# A nanobody against a cupin type-2 domain-containing protein

Our target was a cupin type-2 domain-containing protein with this sequence: MGIEHSHHLENPNATTPPPKLELISSVPMPPVPDNAEAMTILVTLPPGSAGNPPHRHTGPAFGYMIKGEMIFELEGEPQRVVKAGESFWEPGGDVIHYQDANNLPGAETAFVVTMFGVAGQPMLIPVSAEELEERRDRRAPRP

The starting nanobody, numbered sequentially like the target, was: EVQLVESGGGLVQAGGSLRLSCVASGIDLSTRILAWYRQPPGNERDWVATIMSRHPHNADSVKGRFTVSRDNAKNTLYLQMNSLEPEDTATYYCWDMNRGIWGQGTLVTVSS

Here is the predicted structure of the unmutated complex.
Amino acid sequence: MGIEHSHHLENPNATTPPPKLELISSVPMPPVPDNAEAMTILVTLPPGSAGNPPHRHTGPAFGYMIKGEMIFELEGEPQRVVKAGESFWEPGGDVIHYQDANNLPGAETAFVVTMFGVAGQPMLIPVSAEELEERRDRRAPRP
Amino acid sequence: EVQLVESGGGLVQAGGSLRLSCVASGIDLSTRILAWYRQPPGNERDWVATIMSRHPHNADSVKGRFTVSRDNAKNTLYLQMNSLEPEDTATYYCWDMNRGIWGQGTLVTVSS
Repeated sequence: MGIEHSHHLENPNATTPPPKLELISSVPMPPVPDNAEAMTILVTLPPGSAGNPPHRHTGPAFGYMIKGEMIFELEGEPQRVVKAGESFWEPGGDVIHYQDANNLPGAETAFVVTMFGVAGQPMLIPVSAEELEERRDRRAPRP
Repeated sequence: EVQLVESGGGLVQAGGSLRLSCVASGIDLSTRILAWYRQPPGNERDWVATIMSRHPHNADSVKGRFTVSRDNAKNTLYLQMNSLEPEDTATYYCWDMNRGIWGQGTLVTVSS
């Protein structure tokens, strides 16, 4: 160990473990608009919740799981389970977000989502039943 | 605890109007994404209107006949329904996206 000189300039962090850095996600994302707004929401789903109805994000959205397990499904992709400590993202635009159901029948699931969009415009738009029916062939097969 | 309680439903003649209310407790509406959905008899719930913390947004499906608004001082979300038709007959629900909870619903019946 090459401590040069401990001329009593003690490192006040010498007894503190260094921070741990872990890359969780890096994705190529759509451009952020010039007049963008970022909005972060906390979603806390009760045990066994079917989650939010199908919707679209008007821009990219990035999520991180705080606790529990979520069933995540985007139009054109198979559903998957996202667990505490993992991230997820969606490009927004035309892509329908079909599911964010709580995969735990006996516990809460919670996650944060940061959405990007145009300031003063909606960032999330639910999808009507009529459009869901019109687009159903774009949905990946369900298990 | 978070609760959403809808009211203002009832029987109305076609062409009439109703104003629905959703009173929230346990949350501050200014920080929430809230929506109105409706469930016609024998059908799935269908989106009607959404309000994000900064801006209301009405679903195009109601073609300007319905207007969502809110009163933060009363912690209440409103749905003004005009030019009602029998096909608007449904149970109307308030939804809090942040907690993933529904209100108990209020029945609207539009007679011809």

Every structure and effect described here came from computation, and none was measured in an experiment.

## CDR2 and CDR1

The first variant changed M to E at position 52, in CDR2, and the modelled interaction got stronger. The methionine had rested against the target's M39 and M123. The glutamate lay against target P122 and M123 and formed hydrogen bonds to the backbone of M123 and L124. A carboxylate is a good partner for the exposed backbone amides of a loop, which probably explains the gain. This variant became the template, the design on which further substitutions were made and judged.

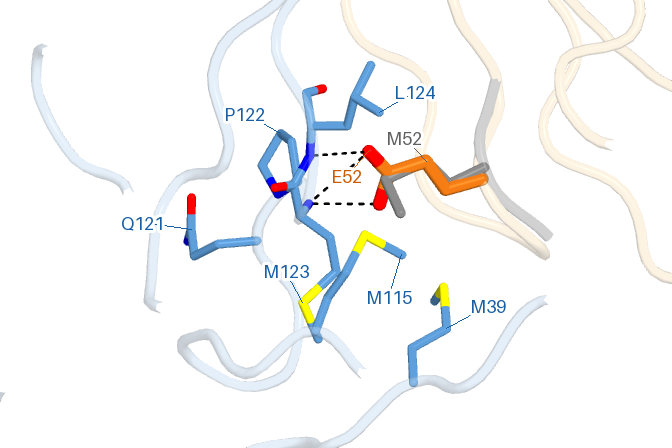
M to E at position 52, with the old side chain gray, the new one orange, and target residues including M39, P122, M123 and L124 blue. In every panel, a dashed line is a polar contact in that particular model; some don't hold up in repeat predictions, and the text doesn't count them.

In CDR1, I to F at position 33 was computed to be unfavorable. The isoleucine had touched target I41, and the ring also reached M39, M115 and L124. Meanwhile, binder M97 lost its backbone hydrogen bond to target N52. Perhaps the larger side chain made room for itself at the expense of CDR3. The template kept I33.

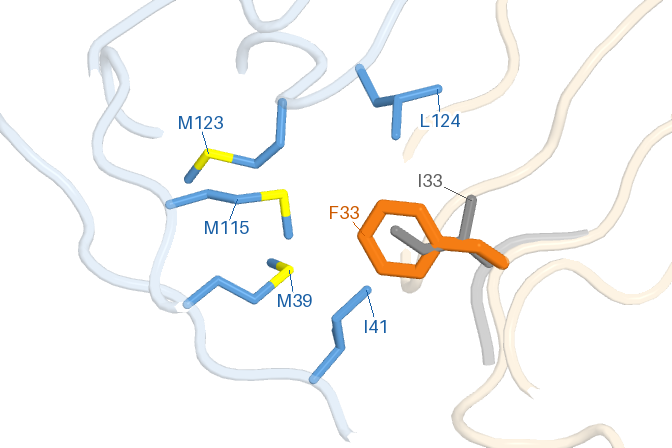
I to F at position 33, with target M39, I41, M115 and L124.

## CDR3 beside the target's T44

Moving to CDR3, R to W at position 99 was predicted to be very damaging. The arginine had leaned on target T44 and formed a salt bridge with E108. Tryptophan kept only the T44 contact, and a new contact between binder I33 and target L124 did not compensate. The cost could have come from the missing charge, from hydrophobic bulk at a polar site, or from both.

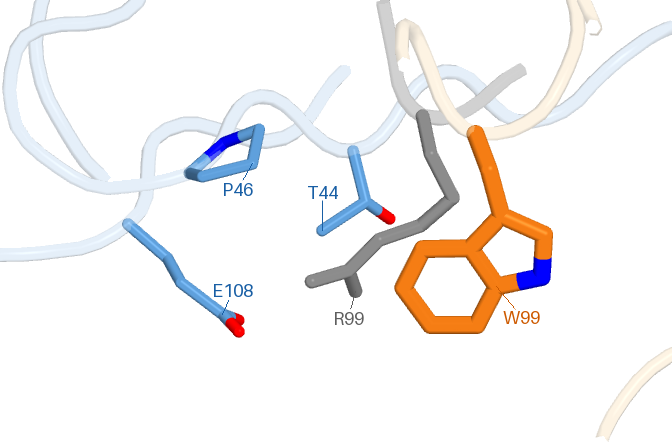
R to W at position 99, with target T44, P46 and E108.

The next variant combined R to K at position 99, G to Y at position 100 and I to W at position 101. It was expected to be a much weaker binder. In the template, G100 and I101 only grazed the target, around N52 and P46 respectively. The variant could not be placed reliably, so we have no new contacts to read. The added rings may have crowded the loop, but no single substitution can be blamed.

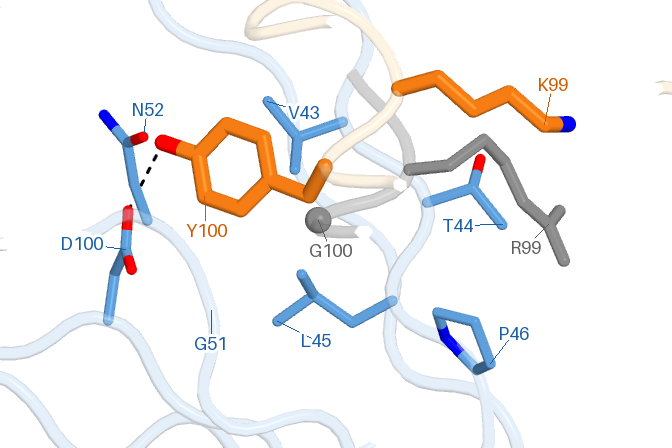
R to K at position 99 and G to Y at position 100, with target T44, L45, P46, G51 and N52.

With R to L at position 99, the modelled interaction got much weaker. Like tryptophan, leucine stayed against target T44 and could not pair with E108. An aliphatic side chain thus seemed to be another poor hydrophobic replacement, and the template stayed as it was.

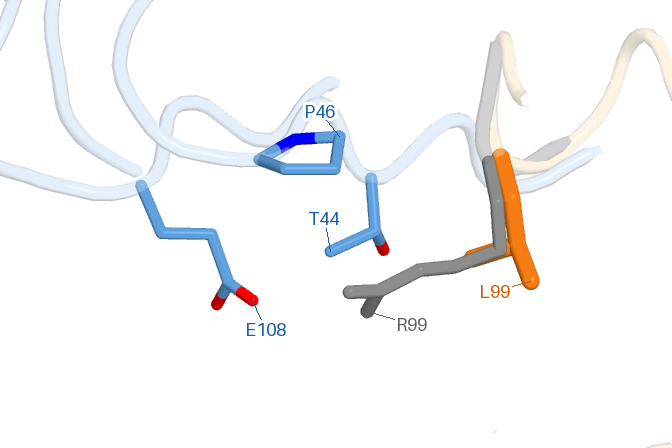
R to L at position 99, with target T44, P46 and E108.

## Around the target's P122 and P53

Back in CDR2, H to N at position 57 was predicted to be tolerated, with essentially no change. The histidine had contacted target P122 and I125, whereas the shorter asparagine reached only P122. That contact with I125 apparently mattered little, but with nothing gained, the template retained H57.

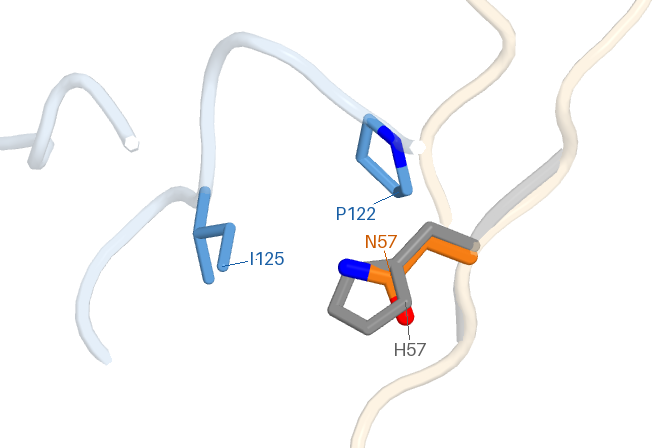
H to N at position 57, with target P122 and I125.

At the base of CDR3, W to H at position 95 was computed to be favorable. The tryptophan had lain against target N52 and P53, with a hydrogen bond to N52. Histidine preserved that bond and the P53 contact while giving up the packing against N52. The contacts alone do not explain the improvement, although a smaller, more polar ring may sit more easily beside an asparagine. H95 joined E52 in the template.

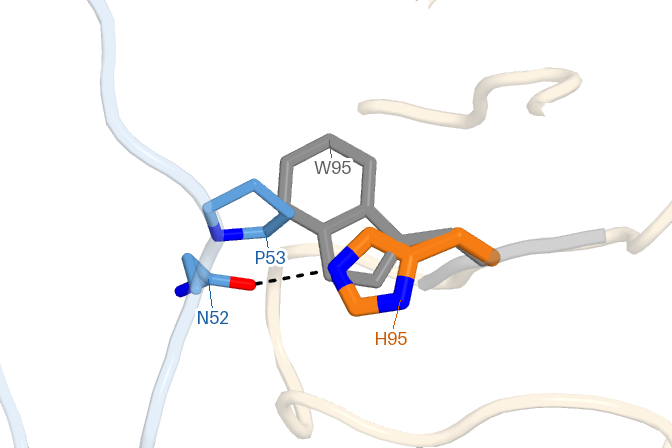
W to H at position 95, with target N52 and P53.

## CDR2 and CDR3, near the target's E37 and N52

Then came H to R at position 55, R to T at position 99 and G to A at position 100, which together were predicted to be advantageous. In CDR2, R55 kept the histidine's contact with target G120 and added a salt bridge to E37. In CDR3, A100 settled against target G51 and N52, which the glycine had only skimmed. Binder T99 gave up the salt bridge to E108 and merely brushed the target around T44.

So the E108 bridge was dispensable, at least in this combination, which suggests that hydrophobic bulk was part of the earlier trouble at position 99. We cannot credit any one substitution, and all three entered the template.

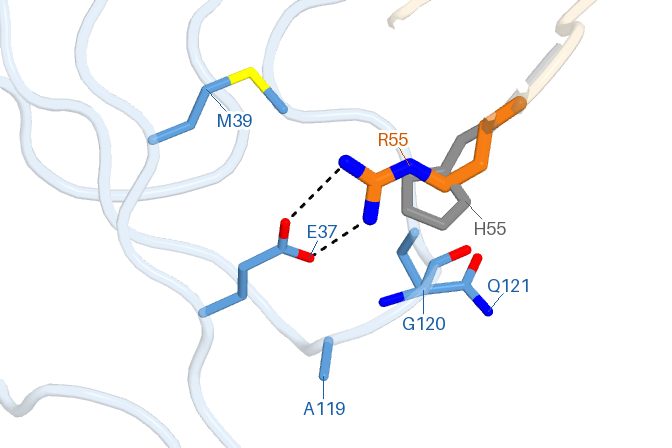
H to R at position 55, with target E37, M39 and G120.

On this template, T to G at position 99 left the modelled interaction about the same. Both residues made only glancing contact with target T44, L45 and P46. Binder M97 and A100 lost their packing against target N52, as did I101 against target P46, at no evident net cost. The threonine side chain seemed to contribute little, though it stayed.

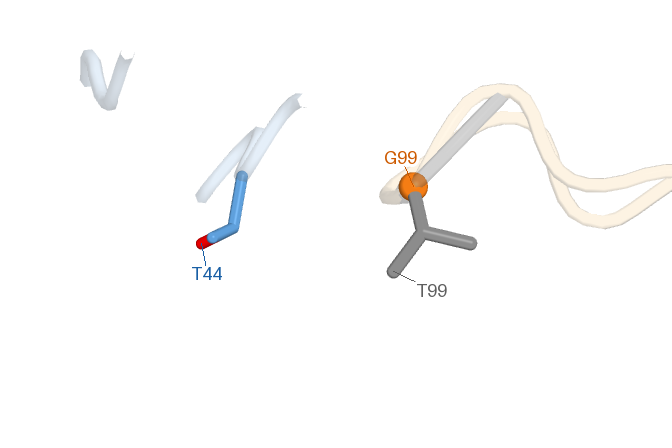
T to G at position 99, with target T44.

Another variant carried T to R at position 50, N to G at position 98 and A to T at position 100, and was computed to be highly unfavorable. The nanobody adopted a different pose. In CDR2, T50 had scarcely reached target P126, whereas R50 paired with target E37. Binder residue 100 moved from target G51 and N52 to L124 and P126.

Notice what happened at position 98. The asparagine had hydrogen-bonded to the backbone of target L42, and its own backbone had bonded to that of T44. The glycine instead made a backbone hydrogen bond to target N52. Losing the attachment to that strand may have let the binder shift, but the substitutions were not tested separately. None was kept.

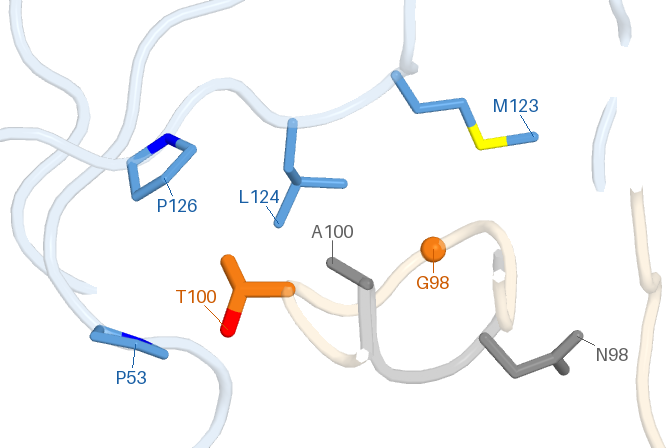
N to G at position 98 and A to T at position 100, with the template superposed on the variant's pose beside target P53, M123, L124 and P126.

Next door in CDR3, M to T at position 97 was predicted to be neutral. Threonine lost the methionine's packing against target N52 and L124 but kept the backbone hydrogen bond to N52. Elsewhere, binder H57 gained a hydrogen bond to the backbone of target L124, while binder W47 and H57 both let go of I125. These changes may have cancelled out, or the backbone bond may be what counts here. M97 remained.

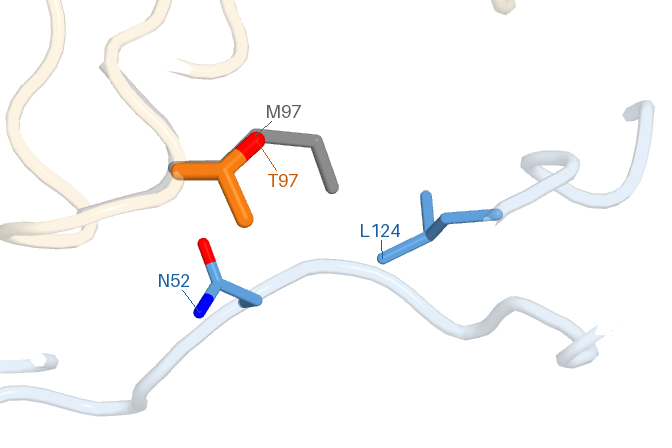
M to T at position 97, with target N52 and L124.

H to N at position 57 was then tried on the updated template, and the modelled interaction again hardly changed. As before, the contact with target P122 survived and the one with I125 disappeared. Seeing this in two backgrounds supports the view that the ring was not essential, although the template kept it.

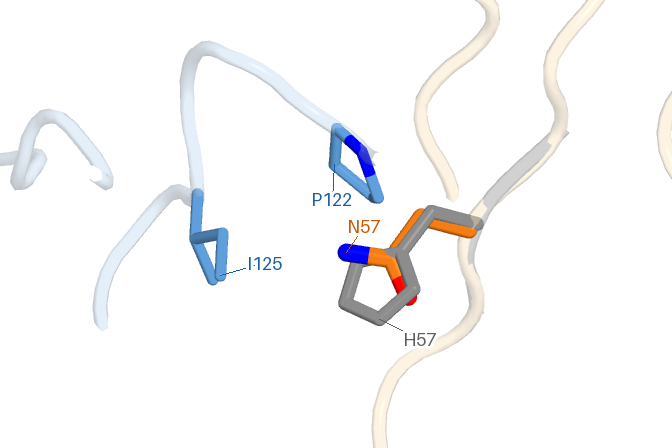
H to N at position 57 on the updated template, with target P122 and I125.

## The base of CDR3 and the tip of CDR2

Changing D to L at position 96 gave what was expected to be a far weaker binder. The aspartate had made only faint contact with target N52, and the variant had no dependable binding pose. Direct contacts therefore do not explain the loss. One possibility is that D96, which the template retained, helps hold CDR3 in shape.

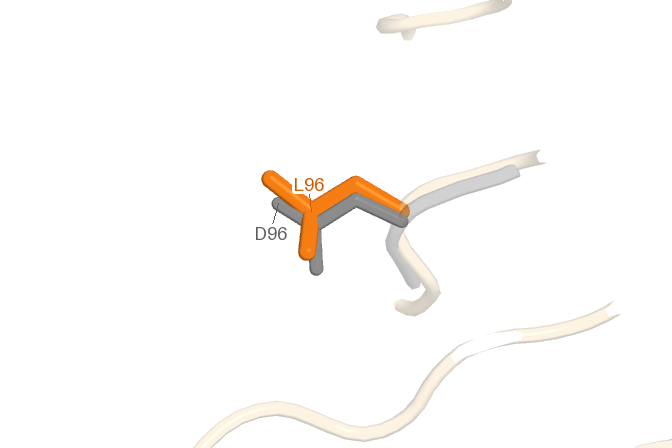
D to L at position 96, with the variant superposed on the template's pose.

In CDR2, R to N at position 55 was computed to be neither favorable nor unfavorable. Asparagine still touched target G120, but the salt bridge to E37 was gone. This suggests that the bridge, however appealing it looked, was not the main source of the earlier combined gain. R55 stayed in the template.

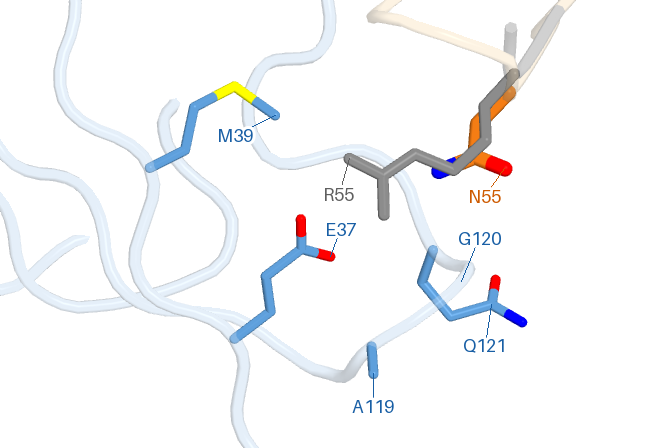
R to N at position 55, with target E37, M39 and G120.

With R to G at position 55, M to P at position 97 and T to Q at position 99, the modelled interaction got far weaker. Binder G55 had no stable target contact, although its neighbor R54 took over the salt bridge to target E37. P97 kept the backbone hydrogen bond to target N52 but lost the methionine's packing, and Q99 remained as peripheral as the threonine.

The effects also spread. Binder W47 lost target I125, and E52 lost both its packing against target M123 and its hydrogen bond to L124. Glycine loosens a backbone and proline restricts it, so altered loop shapes are a plausible cause, though we cannot say which substitution was responsible.

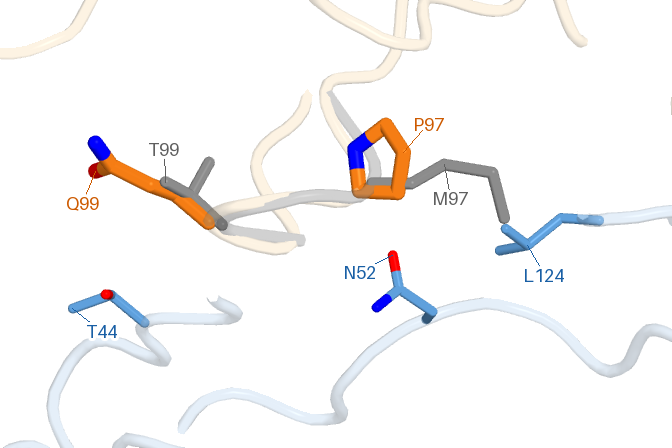
M to P at position 97 and T to Q at position 99, with target T44, N52 and L124.

## The whole interface

The best design was the template carrying E52, R55, H95, T99 and A100. Its interface was predicted with confidence, and it was expected to be a much stronger binder than the starting nanobody.

Its sequence was: EVQLVESGGGLVQAGGSLRLSCVASGIDLSTRILAWYRQPPGNERDWVATIESRRPHNADSVKGRFTVSRDNAKNTLYLQMNSLEPEDTATYYCHDMNTAIWGQGTLVTVSS

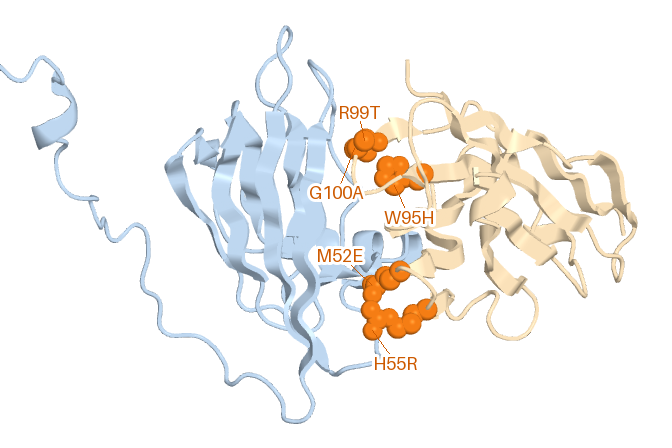
The final complex, with the target pale blue, the binder pale orange, and side chains that differ from the start as orange spheres.

So what does this target want from a binder? The clearest predictions favored a glutamate at position 52, bonding to the backbone of target M123 and L124, and a compact polar ring at position 95, beside target N52 and P53. They also favored a combination with small residues at positions 99 and 100.

Around these, the favored pose kept binder N98 bonded to the target strand at L42 and T44, I33 against target I41, and D96 in place. The framework contributed too, with Y37 and W102 on target P53, W47 on I125 and P126, and D46 on A129, although those positions were never varied. Binder positions 55 and 57 tolerated asparagine, and position 97 tolerated threonine.

The predictions argued against phenylalanine at position 33, leucine at position 96 and large hydrophobic side chains at position 99. They also disfavored the combinations that filled CDR3 with aromatic rings or included glycine at position 98 or proline at position 97. Overall, they favored well-placed hydrogen bonds and modest side chains over added bulk.